# Editing a nanobody against Elongator complex protein 6

Our target is Elongator complex protein 6 from flowering plants (Mesangiospermae), possibly one domain of it.

Target: MDNSRANLLEEAVGISKGGRVVVVEDCVETSGAFVLHHFLKRSLYPDTSDVVIFIAFAHPFSHYERILRKMGCNLTVHRKNHRFLFLDMLTLECPDRSVKETRQDGLFALYGEIEKAVEIYSSLEGSRTITIMIDDISLIEVAANGSSNHVLDFLHYCYTLKAKYGCSFVTLNHEDIYSSANMLPLILQPEYLADVIIKAEPLATGLASDVHGQLTVLNKGSVCDLGGSSSKVCNFHFRVKENIVDYFYPGTQT

Starting nanobody: QVQLQESGGGLVQAGGSLRLSCAASGTISDLNLTGWYRQAPGKEREFVAAISSYGGTFYADSVKGRFTISRDNAKNTVYLQMNSLKPEDTAVYYCAVVNFGSSSSSVDAYWGQGTQVTVSS

The two are predicted to dock like this:
């Protein structure tokens, strides 16, 4: 990995690849989307042959292409080199998206497409990590006509790909939009399955002019900045810039 | 739809060579992978080699250095040159085209009927 990429987020997440589940949680006041973009760029570093399957419920490809280009990552090139597959789910309920391999709802068809892609890419070379990214879990419920059970089944099926192919996952979940108790499993089950939980929140005080929020990183079984710790919680502030994110501890620099 | 016509299989002695061809017709997306899988009796189908629409090549570890995949875009034809053949290369070889459609959010795979390759020792 390039030495210029070391930062507090990377230190908190640690040296864990392949078969990892990362959940990014945010709220309307403080977006966590930049964390998803960070992992997307990380997965596409030129010194690997890793592949990202990106499932977009929130934005079209042009949105991510523009953002990642400012970060020095050209998603169009990675699509051509078969390192980046973009599944645009804005058309999930379109009539021409009818059943492909199954006779179930659109989420079953989507799982089928993901599994096909994982099988194809896992067969092409040895020693590659396939990362499935979802932006975002909250909008899957909208696509599933408000059925929390179908969303949970879909996530469970996707999780079986970790066991079978060693896939990694990075998902975004808007924790503040779930207003009823029967939607609580949509927060709790992804958190239970996660190896790392990253939570973006507003500042408790809200007074620092150049601080956009705070990240709390719970790493359930990996090294943090203390080395060798079995479970670690890190908390630090962040500021989002046009092409980079600054991470720092509250107060002074050291 | 995509239609695939395979040719070039047959019987060959160990150490010999064969060249498989896969001619494709129909609607093939600008972003695709075209290549070969094989299936020996009693075994699961396994990947052999593929070439992207932009020229990148992929090989299974078992065939690296012996097989070469190439593409003639003018003819929509993909070739597999198989050298230094071994008895364990004996299988039915299937051509496959995988279309990656940006507007349909789908991965569509099309398969040929297969061609037998038999390597005798």
């Amino acid at each position: 990995m390039d030495n210029s990429r070391a930062n507090l987020l990377e230190e908190a997440v640690g040296i864990s690849k392949g078969g990892r589940v990362v959940v990014v949680e945010d709220c309307v006041e403080t977006s966590g989307a930049f964390v998803l973009h960070h992992f997307l760029k990380r997965s596409l570093y030129p010194d690997t042959s890793d592949v990202v399957i990106f499932i977009a419920f929130a934005h079209p490809f042009s949105h991510y292409e523009r953002i990642l280009r400012k970060m020095g990552c050209n998603l169009t090139v990675h699509r051509k080199n078969h390192r980046f597959l973009f599944l645009d789910m804005l058309t999930l309920e379109c009539p021409d998206r009818s059943v492909k391999e199954t006779r179930q709802d659109g989420l079953f068809a989507l799982y089928g497409e993901i599994e096909k892609a994982v099988e194809i890419y896992s067969s092409l070379e040895g020693s590659r990590t396939i990362t499935i990214m979802i932006d975002d879990i909250s909008l899957i419920e909208v696509a599933a006509n408000g059925s929390s059970n179908h969303v949970l089944d879909f996530l469970h099926y996707c999780y079986t790909l970790k066991a079978k192919y060693g896939c990694s996952f990075v998902t975004l979940n808007h924790e503040d939009i779930y207003s009823s108790a029967n939607m609580l499993p949509l927060i709790l089950q992804p958190e239970y399955l996660a190896d790392v939980i990253i939570k973006a929140e507003p500042l408790a005080t809200g007074l620092a002019s150049d601080v956009h929020g705070q990240l709390t990183v719970l790493n359930k079984g990996s090294v943090c900045d203390l080395g060798g710790s079995s479970s670690k919680v890190c908390n630090f502030h962040f500021r989002v810039k046009e092409n980079i994110v600054d991470y720092f501890y509250p107060g002074t620099q050291t | 739809q995509v239609q695939l016509q395979e040719s070039g299989g047959g019987l060959v002695q160990a150490g010999g060579s064969l060249r498989l061809s896969c001619a494709a017709s129909g609607t093939i997306s600008d972003l695709n992978l075209t290549g070969w899988y094989r299936q020996a009796p009693g075994k699961e189908r396994e990947f052999v080699a593929a070439i992207s629409s932009y020229g990148g090549t992929f090989y299974a570890d078992s065939v690296k250095g012996r097989f070469t995949i190439s593409r003639d875009n003018a003819k929509n034809t993909v070739y597999l040159q198989m050298n230094s053949l071994k008895p364990e290369d004996t299988a039915v070889y299937y051509c496959a085209v995988v279309n990656f459609g940006s507007s349909s959010s789908s991965v569509d795979a099309y398969w040929g009927q297969g061609t037998q390759v038999t390597v005798s020792s």

The structures and the outcomes in this talk are all computed predictions from a structural model: likely, but not verified by any experiment. Residues are numbered sequentially along each chain, not by an antibody scheme.

## F58→L

Position 58 sits in CDR2. In the starting design, our first reference, F58 lies against H82 and L124 of the target. The replacement keeps a greasy side chain but removes the aromatic ring.

The variant scores far below the reference, so F58 stays. The model no longer places this residue with any confidence, which leaves no new contacts to read. A plausible inference is that the flat ring matters here, and that leucine's greasiness alone doesn't replace it.

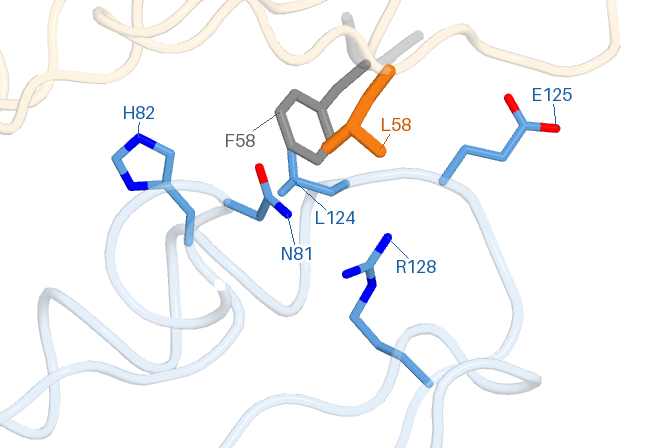
The F58→L replacement in close-up, old side chain gray, new one orange, and target residues N81, H82, L124, E125 and R128 blue. These views use one predicted model apiece and draw its polar contacts as dashes; the text goes by what most predictions agree on, which may be fewer bonds.

## V107→I

Now CDR3. V107 hydrogen-bonds through its backbone to the target's E113 and K116, while its side chain makes no steady contact. Isoleucine is the same kind of side chain, one carbon larger.

Predicted affinity is higher, and I107 joins the reference. The backbone hydrogen bonds remain, and the side chain now rests against K116 and A117. The likely reason is simple: the extra carbon adds nonpolar contact without disturbing what was there.

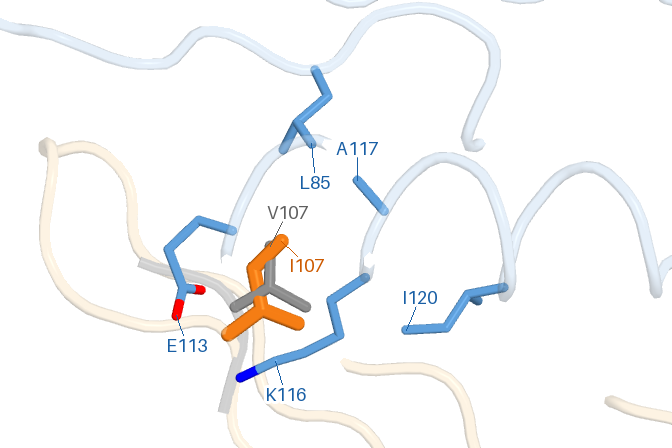
The V107→I replacement, with target residues L85, E113, K116, A117 and I120.

## N32→L/L33→K/S104→R

Three replacements arrive together. In CDR1, N32 just grazes the target's H82, and its neighbor L33 nestles against H82 and L124. In CDR3, S104 comes only marginally near T91. The variant makes position 32 greasy and puts positive charge at 33 and 104.

This one is far inferior by the score, and the reference is unchanged. None of the three new side chains is placed reliably. Swapping greasy L33 for a charged lysine beside L124 is a reasonable suspect, but with three changes at once we can't assign the blame.

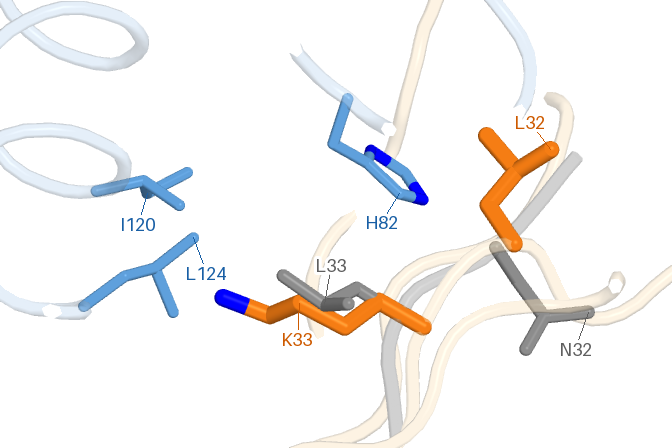
L33→K and N32→L, laid onto the earlier design's pose, with target residues H82, I120 and L124.

## I107→F

Back to position 107, where I107 combines backbone hydrogen bonds to E113 and K116 with side-chain contact on K116 and A117. The replacement is a large aromatic ring.

The variant is predicted to impair binding badly, so isoleucine stays. Yet the modelled contacts look richer: the ring meets L85, K116, A117 and I120 on the target, and the backbone hydrogen bonds survive. The contacts don't explain the drop. Perhaps the ring is too bulky for this spot, at a cost that a contact list doesn't show.

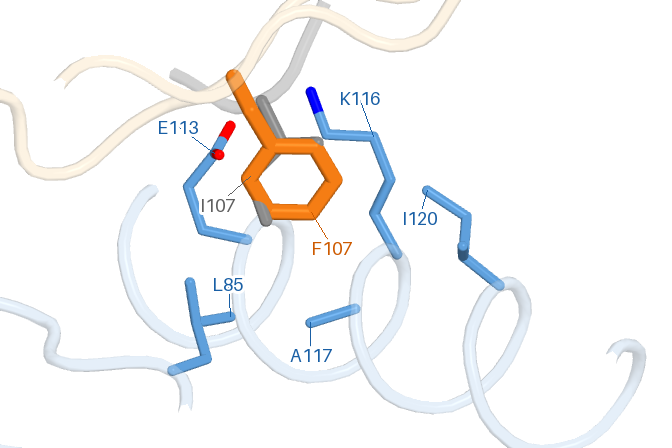
The I107→F replacement, with target residues L85, E113, K116, A117 and I120.

## V98→I

V98, early in CDR3, sits against the target's I120. Again the replacement adds a single carbon to a branched, greasy side chain.

The variant scores above the reference, and I98 is carried forward. The partner is still I120, and no new one appears. The probable gain is a little more nonpolar surface pressed against a nonpolar neighbor.

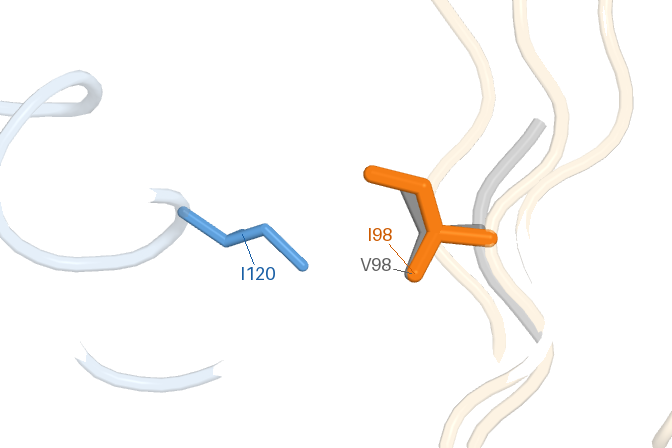
The V98→I replacement, with target residue I120.

## G101→R

G101 is also in CDR3, but it has no lasting contact with the target. The replacement takes the smallest residue to a long, positively charged one.

Binding is predicted to improve, and R101 enters the reference. Curiously, the arginine itself makes no steady contact either. The changes appear elsewhere on the binder: S52 hydrogen-bonds to the target's H82, F58 leans on H82, and S105 meets L87. Any benefit therefore looks indirect, and the contacts don't tell us how position 101 would bring it about.

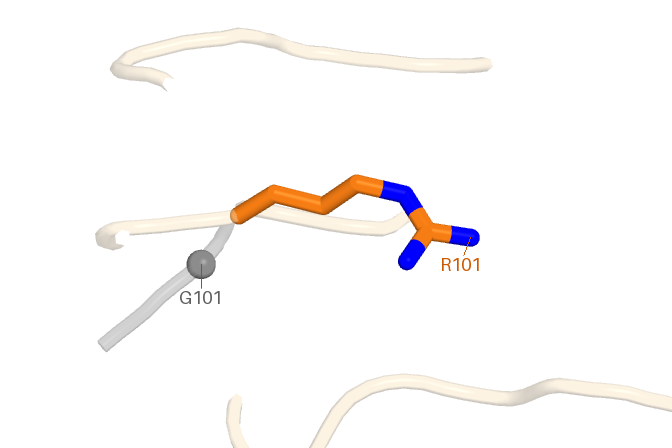
The G101→R replacement, with no target residue close enough to be drawn.

## S104→P/S106→R/A109→I

Another triple, all in CDR3. S104 and A109 have no steady target contact, and S106 comes only fleetingly near E113. The variant brings in a rigid proline, a positive charge and a larger greasy side chain.

It is superior by the score, and all three replacements are carried forward. P104 now lies against the target's E93, R106 hovers near E93 and E113, and I109 covers part of K116 and I120. Arginine near two acidic residues makes sense by charge, and isoleucine beside I120 makes sense by greasiness. Still, the gain belongs to the set, and we can't divide it.

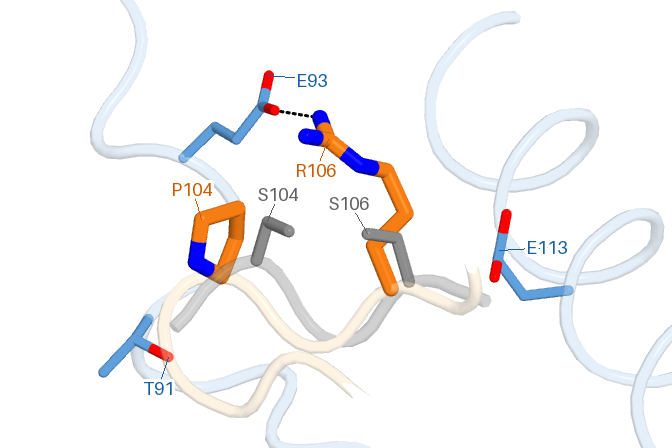
S104→P and S106→R, with target residues T91, E93 and E113.

## I109→L

So what does position 109 need? I109 rests on K116 and I120 of the target. Leucine has the same size and greasiness, but branches differently.

The score barely moves, and the reference keeps isoleucine. That's instructive, because the model does lose contacts: L109 has no steady partner, and the hydrogen bond from S52 to H82 disappears. The score seems not to depend heavily on either one, at least in this setting.

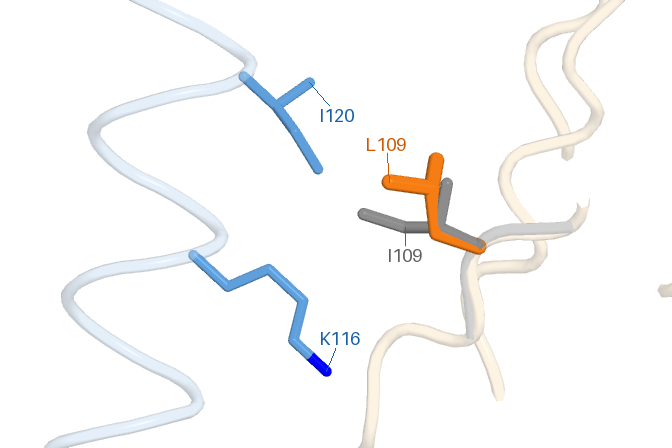
The I109→L replacement, with target residues K116 and I120.

## S102→N

S102, in CDR3, makes only a passing approach to the target's T91. Asparagine is also polar, but larger.

Predicted affinity is essentially level, so S102 remains. The new side chain drifts toward R79 instead, and just as loosely. One weak, polar encounter has replaced another, which probably accounts for the flat result.

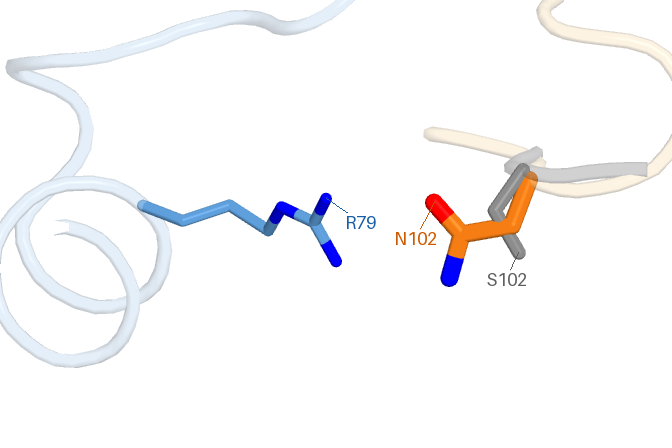
The S102→N replacement, with target residue R79.

## Y54→E

In CDR2, Y54 lies against the target's K80. The replacement gives up the aromatic ring for a negative charge.

By the score this is a draw, and Y54 stays. E54 still contacts K80, where opposite charges could plausibly make up for the lost ring. Around it the contacts reshuffle: N32 gains a backbone hydrogen bond to H82, while S52 loses its hydrogen bond to H82 and F58 loses its contact there.

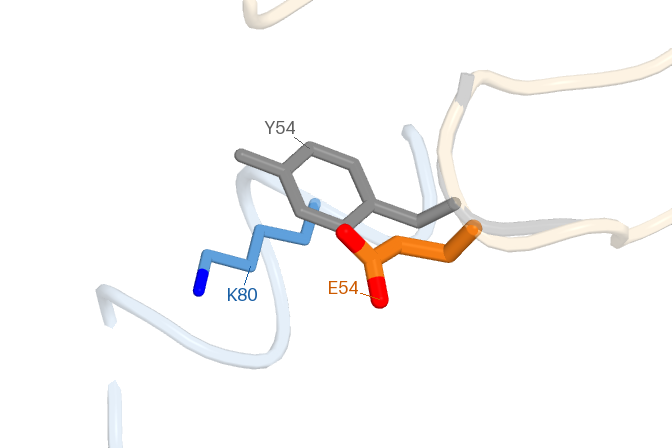
The Y54→E replacement, with target residue K80.

## Y59→R

Y59, also in CDR2, only skims L124 of the target. Arginine swaps the ring for a long, charged chain.

Nothing much happens to the predicted affinity, and the reference stands. R59 skims L124 just as lightly. A residue this marginal probably has little influence, whatever its chemistry.

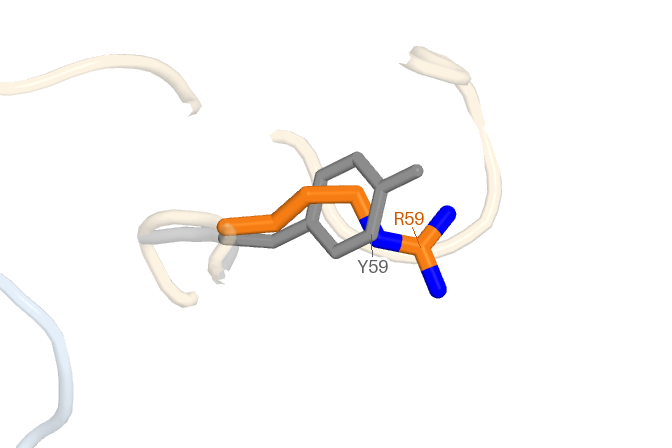
The Y59→R replacement, with no target residue close enough to be drawn.

## L33→H

We return to CDR1, this time with a single change. L33 fits against H82 and L124 of the target. Histidine is a polar ring in place of a greasy chain.

The variant scores far below the reference, and leucine stays. The model offers no dependable placement for H33. The likeliest reading is that a polar side chain is a poor partner for L124.

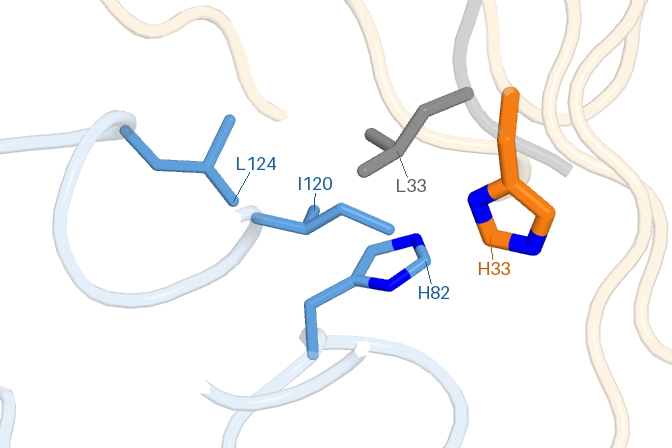
The L33→H replacement, laid onto the earlier design's pose, with target residues H82, I120 and L124.

## S102→F

Position 102 again, with S102 still only close to T91. Now the replacement is large and aromatic.

The outcome is a tie, so serine remains. And yet F102 finds real company on the target: F61, R79 and F86. Two of those are aromatic, a natural match for phenylalanine. Why this brings no predicted gain, the contacts don't say. It's a useful warning against counting contacts.

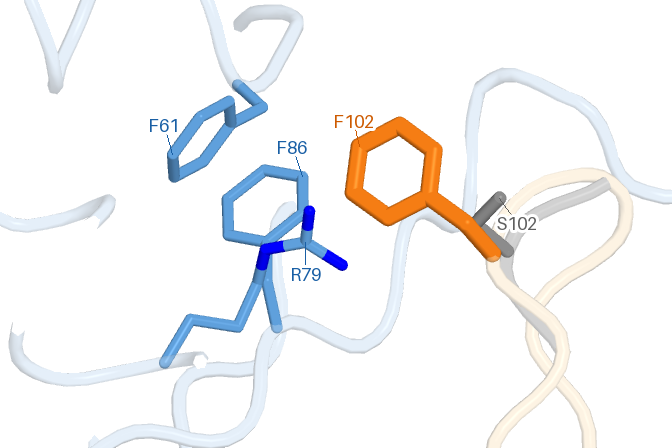
The S102→F replacement, with target residues F61, R79 and F86.

## I109→V

Here is position 109 once more, where I109 rests on K116 and I120. Valine is one carbon shorter.

Predicted affinity holds steady, and isoleucine is kept. V109 reaches the same two target residues, but only faintly, as its smaller size would suggest. The score appears tolerant of that loss.

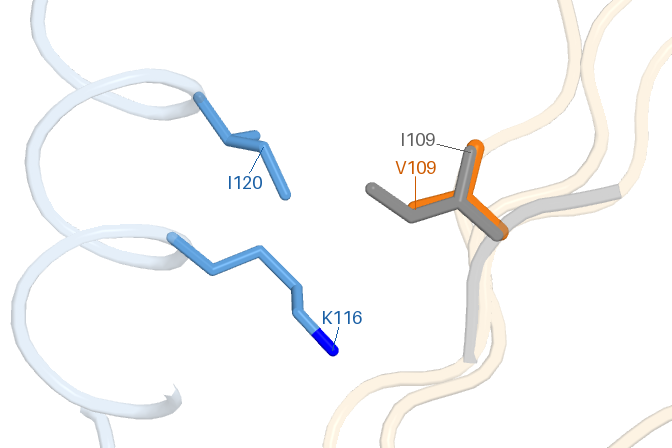
The I109→V replacement, with target residues K116 and I120.

## F58→Y

In the current reference, F58 touches H82, L124 and E125 of the target. Tyrosine keeps the ring and adds a hydroxyl group.

The two are indistinguishable by the score, and F58 stays. Y58 hydrogen-bonds to the backbone of N81 and still meets L124, but its contacts with H82 and E125 go, as does the S52 hydrogen bond to H82. It looks like a trade: a polar contact gained, others given up, the ring retained.

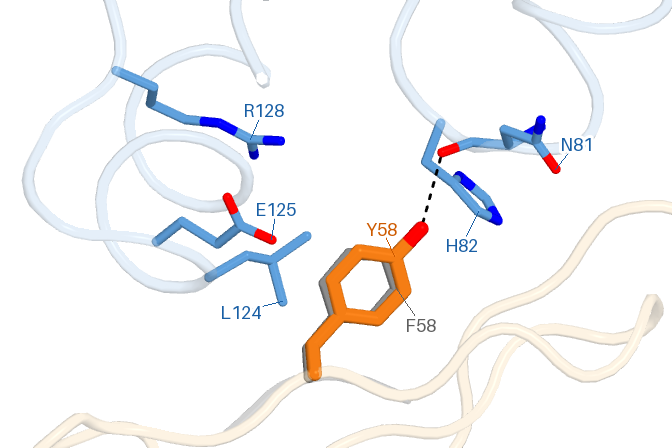
The F58→Y replacement, with target residues N81, H82, L124, E125 and R128.

## L33→F

L33 contacts H82 and L124 of the target. Phenylalanine is greasy too, but bigger and flat.

The variant is inferior by the score, though it keeps a modelled pose, and L33 remains. F33 touches H82, I120 and Y121, but no longer L124. The S52 hydrogen bond and the F58 contact, both to H82, are lost as well. Greasiness alone seems not to be enough here; the ring's size may push its neighbors out of place.

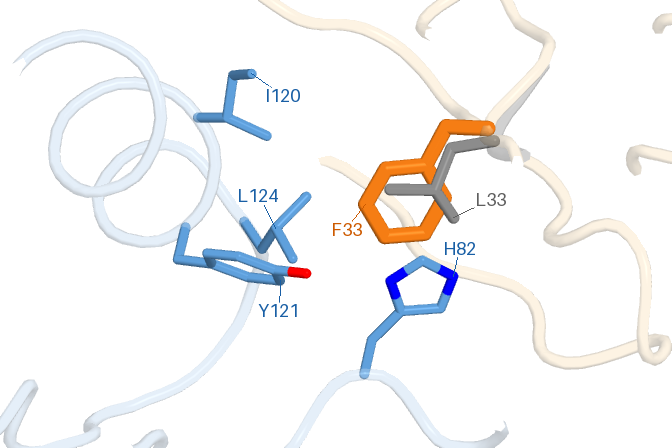
The L33→F replacement, with target residues H82, I120, Y121 and L124.

## F58→S

At position 58 once more, F58, with its contacts to H82, L124 and E125, is replaced by a small polar residue.

The variant is predicted to impair binding, and phenylalanine stays. S58 keeps only L124, and the S52 hydrogen bond to H82 vanishes. Serine is probably too small and too polar to cover the surface that the ring covered.

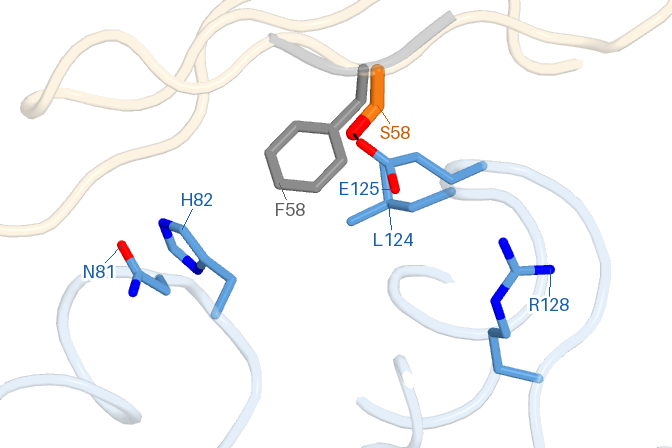
The F58→S replacement, with target residues N81, H82, L124, E125 and R128.

## The final design

The best design carries V98→I, G101→R, S104→P, S106→R, V107→I and A109→I, and its predicted affinity is far higher than the start's.

Final nanobody: QVQLQESGGGLVQAGGSLRLSCAASGTISDLNLTGWYRQAPGKEREFVAAISSYGGTFYADSVKGRFTISRDNAKNTVYLQMNSLKPEDTAVYYCAVINFRSSPSRIDIYWGQGTQVTVSS

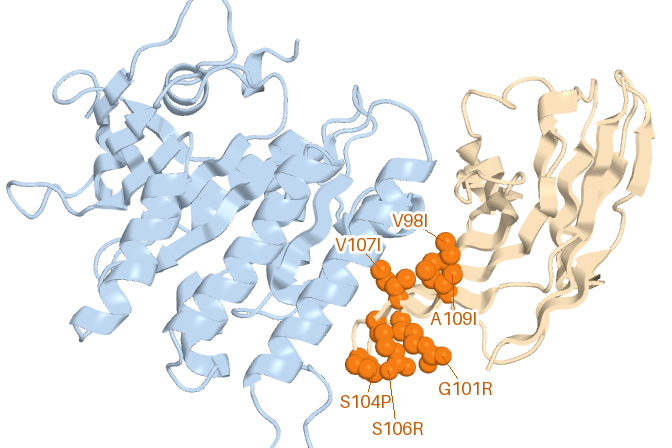
The whole final complex, target pale blue and binder pale orange, with the side chains that differ from the start as orange spheres.

## What this target wants from a binder

The predictions favor a greasy center with polar and charged edges. At 33, keep leucine beside H82 and L124: phenylalanine scores lower, histidine much lower, and lysine failed as part of a triple. At 58, keep an aromatic ring: phenylalanine and tyrosine score alike, while serine and leucine fall behind.

In CDR3, isoleucine is favored over valine at 98, against I120, and at 107, beside K116 and A117. Avoid phenylalanine at 107, however good its contacts look. At 109, isoleucine, leucine and valine are equivalent by the score.

Near E93 and E113, the combination of P104, R106 and I109 is favored, though only as a set. R101 helps by the score for reasons we can't see. Positions 54, 59 and 102 tolerated every replacement tried, so they leave room for other goals.

The broader lesson is that modest, well-fitting greasy side chains are predicted to do best at the center, and that extra contacts don't guarantee a better prediction.